# Design review: a nanobody against 5-hydroxyisourate hydrolase

Target, 5-hydroxyisourate hydrolase from Pseudomonadota: MVTHGLAGGGTGMISLSTHALDTLSGRPMQGLQVVLERFDGESWWEMSAAATNEDGRIREWPELEVSGLTAGRYRLTFDLQAWCQQHDRPVFFPEATLTFELDSSLPHYHIPLLFAGYGFSTYRGS

Starting nanobody, numbered sequentially along the chain: QVQLQESGGGLVQAGGSLRLSCAASGTLSRVLMMGWYRQAPGKERELVASIFFNGLLVYADSVKGRFTISRDNAKNTVYLQMNSLKPEDTAVYYCAVLVVIEGDPDDFKMYWGQGTQVTVSS

Folding the sequences together gives this model.
Amino acid sequence: MVTHGLAGGGTGMISLSTHALDTLSGRPMQGLQVVLERFDGESWWEMSAAATNEDGRIREWPELEVSGLTAGRYRLTFDLQAWCQQHDRPVFFPEATLTFELDSSLPHYHIPLLFAGYGFSTYRGS
Amino acid sequence: QVQLQESGGGLVQAGGSLRLSCAASGTLSRVLMMGWYRQAPGKERELVASIFFNGLLVYADSVKGRFTISRDNAKNTVYLQMNSLKPEDTAVYYCAVLVVIEGDPDDFKMYWGQGTQVTVSS
Repeated sequence: MVTHGLAGGGTGMISLSTHALDTLSGRPMQGLQVVLERFDGESWWEMSAAATNEDGRIREWPELEVSGLTAGRYRLTFDLQAWCQQHDRPVFFPEATLTFELDSSLPHYHIPLLFAGYGFSTYRGS
Repeated sequence: QVQLQESGGGLVQAGGSLRLSCAASGTLSRVLMMGWYRQAPGKERELVASIFFNGLLVYADSVKGRFTISRDNAKNTVYLQMNSLKPEDTAVYYCAVLVVIEGDPDDFKMYWGQGTQVTVSS
């Protein structure tokens, strides 16, 4: 009797986090709604959505499979309108969407948002 | 640990100029933003000007056209040139530096200077 191994190599094994800072106040952006989507070659599909915690961070995404993310094209959309309205701020950017590629060269990616009202910045953390 | 040393504050007549300087030292892995905030008596601290790692400049509306932020990356120093000063600019000015925490790339921290008083007399 031949015993079969599991089909294919490992799946997922990539994790993703973000960290949002309001640089106008110098404080973390708590309660910022963020949607994570994956591109399938034609359309974007929602993978998860979460809100930043009191430190302005998301490290875990609800309803993602235990194995994490697979290589591919993803985007994060930050709901700046809701956050700005809650904090009595003008809304120039109702959202910020960051599109990026994940691959197996790193086990983890960190894609933060540095919000400045009429501007914002991001970078890939290491 | 990051230490910030501000200098250049003082008393000046309305219409005058001052140049603030802030040198950052210590464990600096990657500087994401350097900036100046101010706090007037009875008011909350507010951003005056900032410069990001990618060149983005942010100014408060009240200082646009009068203040200029610049930096010297080799010296980890940020400057604020303040021209056409008004009594309303009177405040304690704080240098701030946002850095990635070495050894924890998922985190960053804002460090604050002790502040320098700027007083603009009419």

All structures and changes in binding described here were computed by a predictive model, and none was measured experimentally.

## CDR3 and CDR2 around the target's Leu114

The first variant changed the binder's leucine 98 to asparagine and aspartate 106 to serine, both in CDR3, and ranked far lower than the starting design. Leu98 had rested against the target's Leu21 and Leu114, which the polar Asn98 only grazed. Ser106 kept a backbone hydrogen bond to the target's His110 but lost the aspartate's bonds to Arg57 and His108. Nonpolar packing and hydrogen bonding were reduced together, so either could have been responsible.

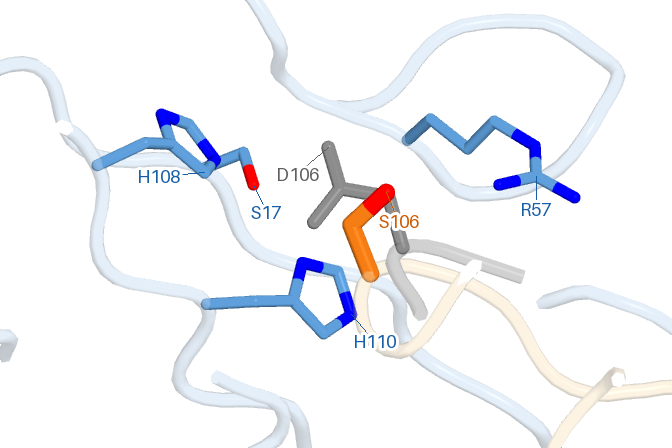
Aspartate 106 to serine near Ser17, Arg57, His108 and His110, with the old side chain in gray, the new one in orange and these target residues in blue. The close-ups each come from a single predicted structure, whose polar contacts are dashed; the text follows the consensus of the predictions, so the two can differ.

In CDR2, phenylalanine 52 to tryptophan was paired with asparagine 54 to phenylalanine, and predicted affinity fell. Trp52 met the same target residues as before, Thr23 and Leu114, whereas Phe54 could not replace the asparagine's hydrogen bond to the target's Ser121. The binder's Met33, Phe53 and Pro105 also lost contacts, and a few new ones in CDR3 apparently did not compensate.

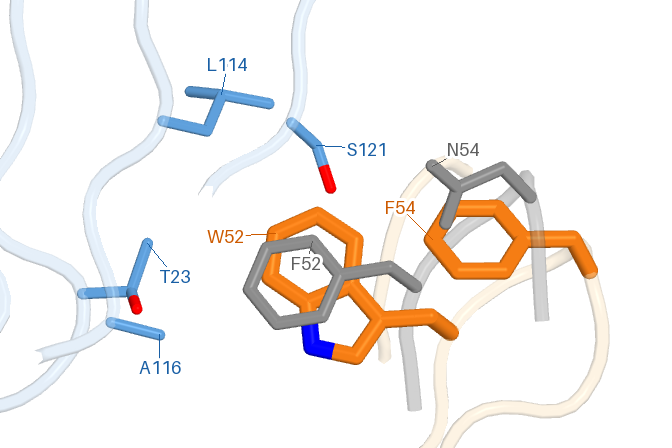
Phenylalanine 52 to tryptophan and asparagine 54 to phenylalanine, with the target's Thr23, Leu114, Ala116 and Ser121.

Leucine 98 to phenylalanine with aspartate 107 to threonine gave a large predicted loss. The new ring still lay against the target's Leu21 and Leu114, but the neutral Thr107 gave up the salt bridge with the target's Arg57. The missing charge pair was the more visible defect, although a poorly fitting ring could also have contributed.

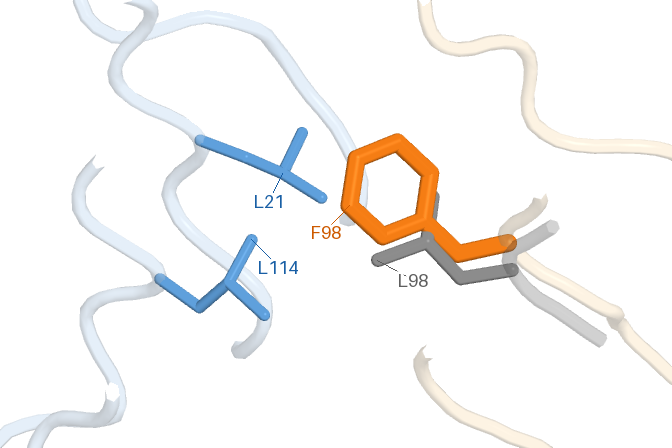
Leucine 98 to phenylalanine beside the target's Leu21 and Leu114.

A variant carrying serine 29 to glycine and phenylalanine 108 to methionine ranked about level with the starting design, which remained the running best. Position 29, in CDR1, had no stable contact with the target in either form. In CDR3, Met108 kept the ring's contacts with the target's His19 and Leu114 but not Leu21, suggesting that a flexible nonpolar chain could do much of the same work.

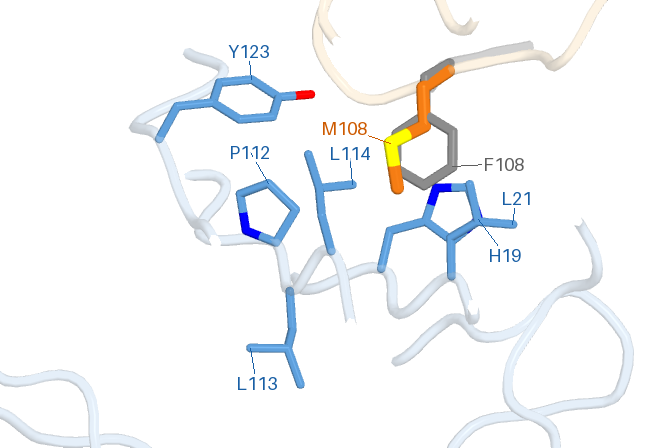
Phenylalanine 108 to methionine among the target's His19, Leu21, Pro112, Leu114 and Tyr123.

## The target loop around Ser121, and positions in CDR1 and CDR3

Predicted affinity rose when leucine 56 to methionine was made alone, and this variant became the running best. Leu56, in CDR2, had only brushed the target's Phe120 and Ser121, while Met56 settled against Gly119 and Phe120 in that loop. Methionine is longer than leucine and unbranched, which probably let it reach surface that the leucine had left uncovered.

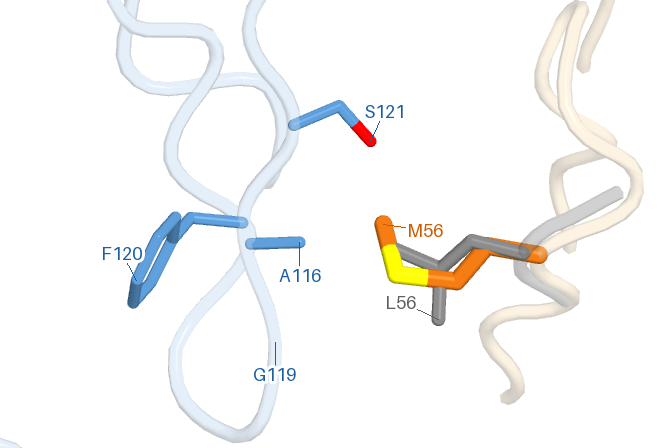
Leucine 56 to methionine beside the target's Ala116, Gly119, Phe120 and Ser121.

Changing the new methionine 56 to glutamine made the design inferior by the score. Gln56 traded the packing against the target's Gly119 and Phe120 for a hydrogen bond to Ser121, and the binder's Asn54 lost its own bond to that serine. One hydrogen bond had thus replaced another while the packing disappeared. Since the two side chains are similar in length, methionine's nonpolar character seemed to matter as well as its reach.

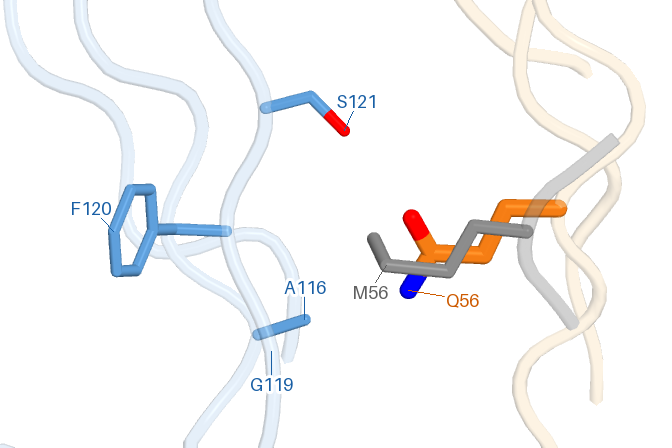
Methionine 56 to glutamine with the target's Ala116, Gly119, Phe120 and Ser121.

Phenylalanine 108 to methionine, made alone on the Met56 design, left predicted affinity essentially unchanged and was not kept. Again the contacts with the target's His19 and Leu114 survived and the one with Leu21 did not. That last contact appeared dispensable, perhaps because the binder's Leu98 also covered it.

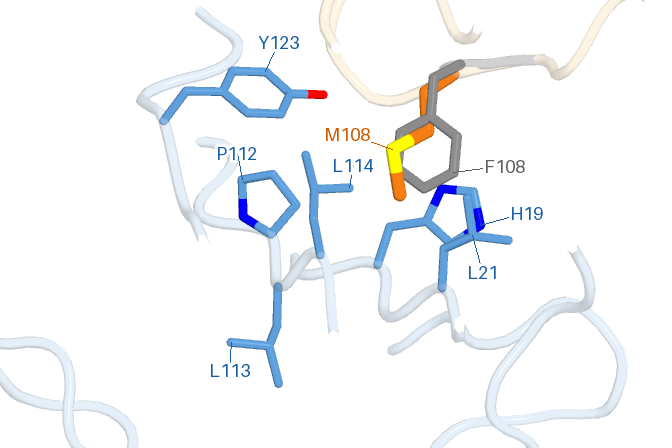
Phenylalanine 108 to methionine, shown with the target's His19, Leu21, Pro112, Leu114 and Tyr123.

Serine 29 to glycine by itself brought neither a predicted gain nor a loss, and the serine stayed. Neither residue engaged the target consistently, so removing the hydroxyl-bearing side chain took nothing from the interface.

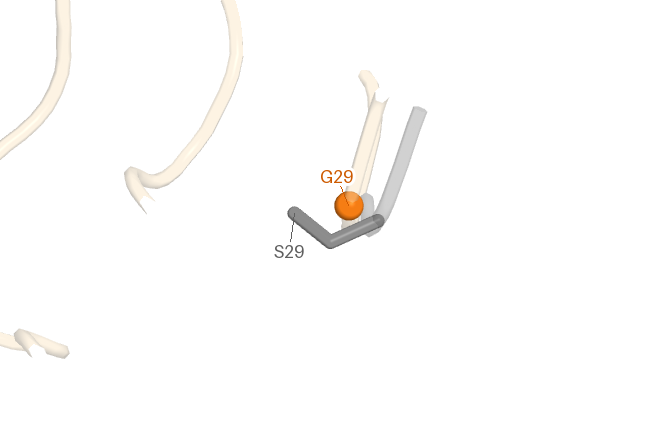
Serine 29 to glycine, with no target residue near enough to be drawn.

The next variant combined arginine 30 to tryptophan in CDR1 with valine 58 to aspartate in CDR2, and ranked about the same as the running best. Trp30 leaned on the target's Tyr123 as the arginine had. Asp58 exchanged the valine's contact with the target's Ala116 for a hydrogen bond to the backbone of Gly117. Among other shifts, the binder's Asp61 gained a hydrogen bond to the target's Tyr118, while its Asp106 lost a salt bridge with the target's Arg59. These exchanges may have cancelled, and neither substitution was carried forward.

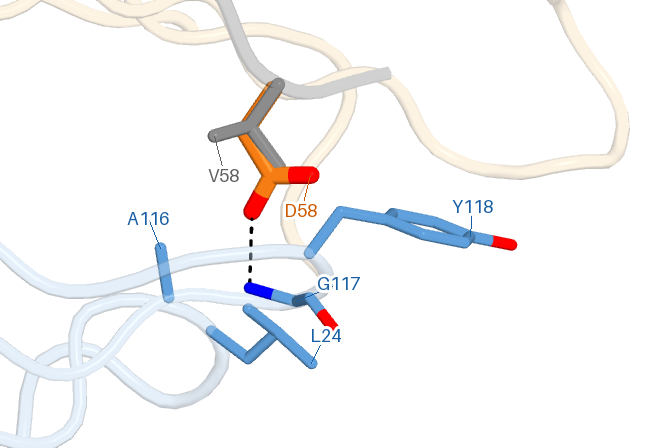
Valine 58 to aspartate near the target's Leu24, Ala116, Gly117 and Tyr118.

With leucine 98 to glycine and aspartate 106 to tyrosine, predicted affinity fell steeply. Having no side chain, Gly98 lost touch with the target's Leu21 and Leu114, probably leaving a cavity. Tyr106 only skimmed the target's His110, whereas the aspartate had formed hydrogen bonds to Arg57, His108 and His110 and a salt bridge with Arg59. Both sites lost contacts, so the cost could not be divided between them.

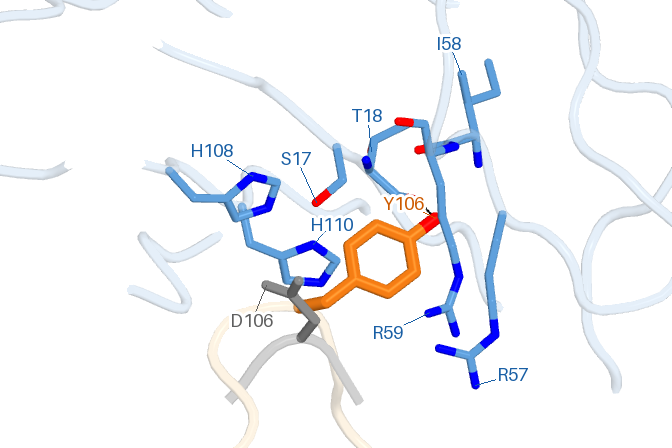
Aspartate 106 to tyrosine with the target's Ser17, Arg57, Arg59, His108 and His110.

Asparagine 54 to aspartate together with valine 99 to threonine ranked higher, and both joined Met56 in the running best. Asp54 kept the hydrogen bond to the target's Ser121, and position 99 in CDR3 had no lasting target contact before or after. The binder's framework Leu47 even lost a backbone hydrogen bond to the target's Leu24, so the contacts did not explain the gain. A carboxylate may accept the serine's hydrogen bond better than an amide does, but neither substitution was tested alone.

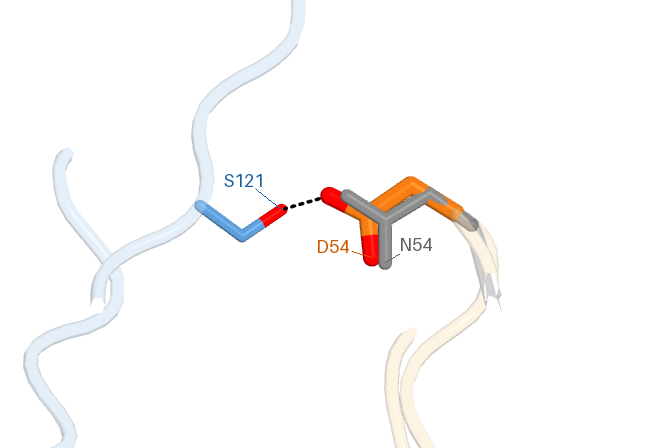
Asparagine 54 to aspartate beside the target's Ser121.

## CDR3 along the target's strands

A large predicted loss followed leucine 32 to valine, in CDR1, combined with aspartate 107 to glutamate. Val32 stayed on the target's Tyr123 and also reached Leu114. Glu107 kept the negative charge, yet lay against the target's His110 and no longer formed the salt bridge with Arg57. Its extra methylene may have put the carboxylate out of position, though a cost from the smaller valine could not be excluded.

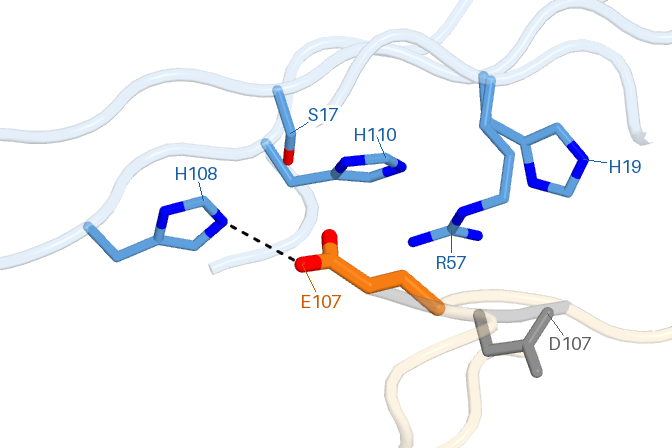
Aspartate 107 to glutamate among the target's Ser17, His19, Arg57, His108 and His110.

Phenylalanine 108 to methionine was repeated on the current running best, and the ranking hardly moved. Met108 once more held the target's His19 and Leu114 without Leu21. The binder's Asp107 also stopped packing against the target's Arg57 but retained the salt bridge, which suggested that close packing between those two was not essential.

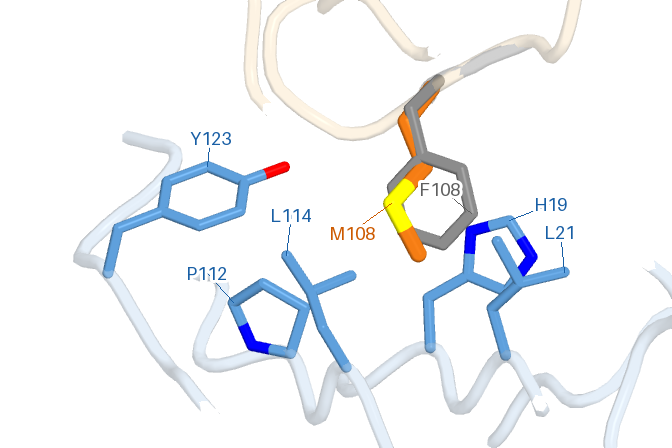
Phenylalanine 108 to methionine near the target's His19, Leu21, Pro112, Leu114 and Tyr123.

The single substitution of leucine 98 to methionine was far inferior by the score. Met98 still touched the target's Leu21 and Leu114, and the only contact lost elsewhere was the Asp107 packing that the preceding variant had shed without penalty. The contacts therefore did not account for so large a drop. This variant isolated position 98, and the likeliest inference was that the site favored leucine's branched shape over other nonpolar chains.

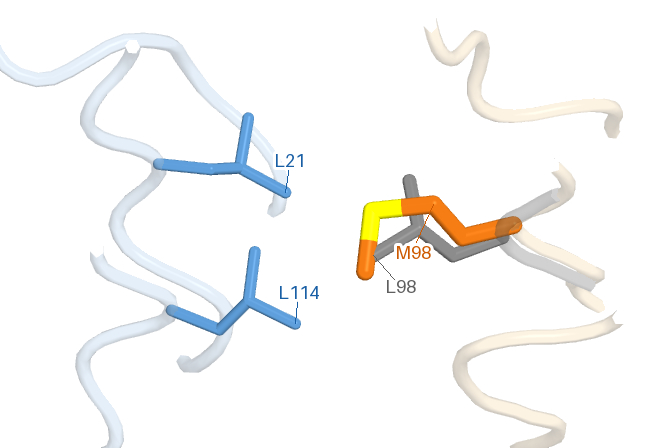
Leucine 98 to methionine against the target's Leu21 and Leu114.

Pairing leucine 98 to phenylalanine with phenylalanine 108 to methionine produced a variant that ranked lower. Phe98 contacted both target leucines, but Met108 now touched neither, lying against the target's His19, Pro112 and Tyr123 with a backbone hydrogen bond to Arg57. The binder's Val100 lost its contact with the target's Tyr123. As Met108 alone had been neutral, suspicion fell on the larger ring at 98, which may have displaced its neighbors.

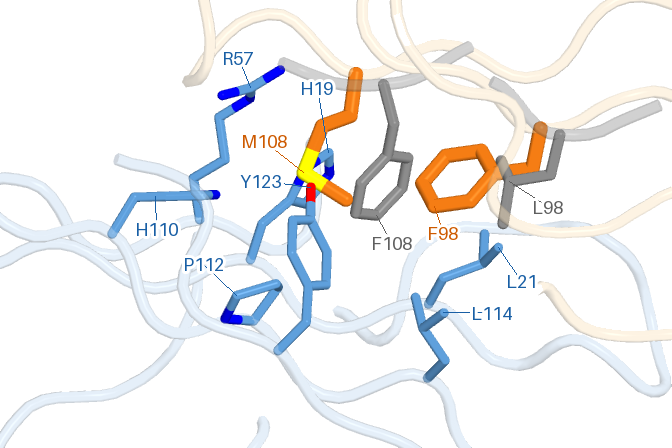
Leucine 98 to phenylalanine and phenylalanine 108 to methionine, with the target's His19, Leu21, Arg57, Pro112, Leu114 and Tyr123.

## CDR3 near the target's His19 and His110

Proline 105 to tyrosine with aspartate 107 to arginine resulted in a predicted loss. Pro105 had made only glancing contact with the target, and Tyr105 found a partner in the target's Arg59. Arg107, however, lay against the target's His110, and the salt bridge with Arg57 was gone. Reversing the charge beside a target arginine was a plausible cause, although removing the proline could also have loosened the loop.

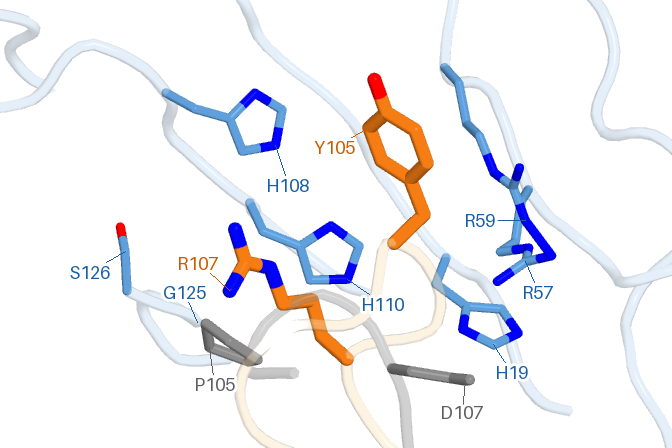
Proline 105 to tyrosine and aspartate 107 to arginine, with the target's His19, Arg57, Arg59, His108 and His110.

After phenylalanine 108 to leucine, predicted affinity held about steady, and the running best kept its phenylalanine. Leu108 contacted the target's His19 and Leu21, with Pro112 in place of Leu114. Taken with the methionine variants, this indicated that a sizeable nonpolar side chain sufficed here without being aromatic.

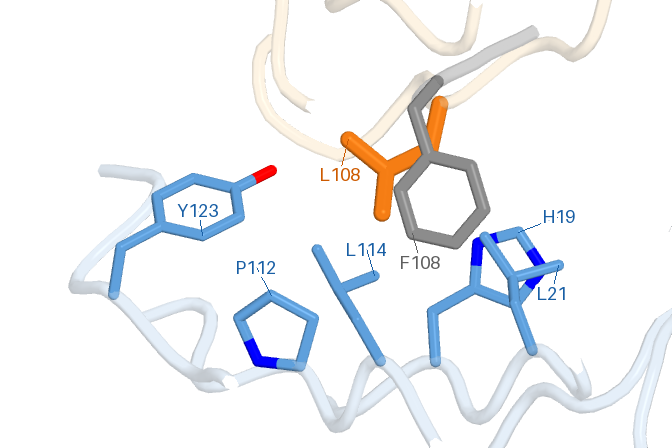
Phenylalanine 108 to leucine among the target's His19, Leu21, Pro112, Leu114 and Tyr123.

Proline 105 to aspartate with aspartate 106 to tyrosine was superior by the score and became the running best. Asp105 took over the packing against the target's His110. Tyr106 gave up the aspartate's hydrogen bonds to the target's Ser17, Arg57 and His108, and instead lay along the C-terminal Gly125 and Ser126 with a backbone hydrogen bond to Tyr123. The binder's Asp107 gained a hydrogen bond to the target's His19, while the binder's Arg30 and Phe53 lost their contacts with Tyr123.

The loop appeared to have rearranged, and the gain belonged to the pair. Tyr106 had earlier been part of a large predicted loss alongside Gly98, which showed how little a paired result could say about either member alone.

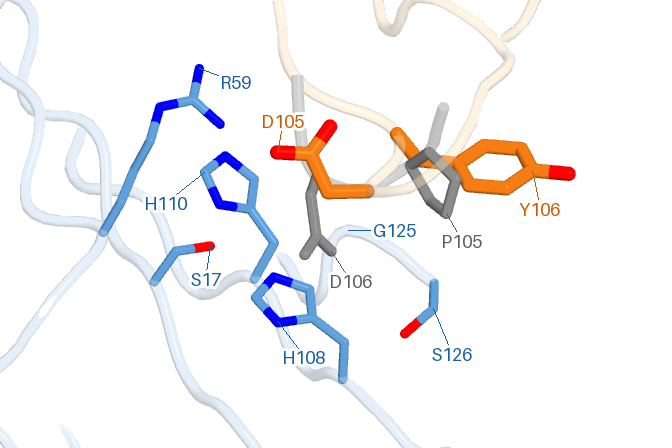
Proline 105 to aspartate and aspartate 106 to tyrosine, with the old binder laid onto the new pose beside the target's Ser17, Arg59, His108, His110, Gly125 and Ser126.

## The whole interface

The best design overall carried leucine 56 to methionine, asparagine 54 to aspartate, valine 99 to threonine, proline 105 to aspartate and aspartate 106 to tyrosine. It ranked far higher than the starting design, and its interface was predicted with confidence.

Final nanobody: QVQLQESGGGLVQAGGSLRLSCAASGTLSRVLMMGWYRQAPGKERELVASIFFDGMLVYADSVKGRFTISRDNAKNTVYLQMNSLKPEDTAVYYCAVLTVIEGDDYDFKMYWGQGTQVTVSS

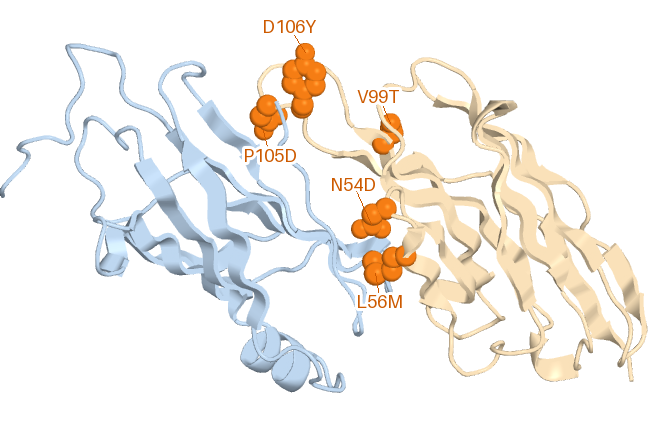
The whole final complex, with the target in pale blue, the binder in pale orange and the side chains that differ from the start as orange spheres.

The predictions favored a nonpolar center over the target's Leu21 and Leu114, supplied by the binder's Leu32, Phe52, Leu98 and Phe108. Leucine was preferred at 98, where every variant with a replacement ranked lower, including methionine alone. Position 108 was more permissive, accepting phenylalanine, methionine or leucine. The binder's Met33, Tyr37 and Leu47 held the target's Thr23 and Leu24, and its Val100 met the target's Tyr123, but none of these was varied.

Around that center, the predictions favored aspartate at binder position 107, paired with the target's Arg57. Threonine, glutamate and arginine each lost that salt bridge and ranked lower, though always with a second substitution. On the target loop from Gly119 to Ser121, the preferred binder had a long nonpolar methionine at 56 and a small hydrogen-bonding residue at 54, best as aspartate accompanied by Thr99. Near the target's His110 and C-terminus, Asp105 and Tyr106 were favored together. The substitutions tried at binder positions 29, 30 and 58 offered no predicted gain. The changes to avoid, by these predictions, were reshaping Leu98, moving or removing the charge at 107, putting a polar glutamine at 56, and enlarging 52 and 54 together with bulky aromatics.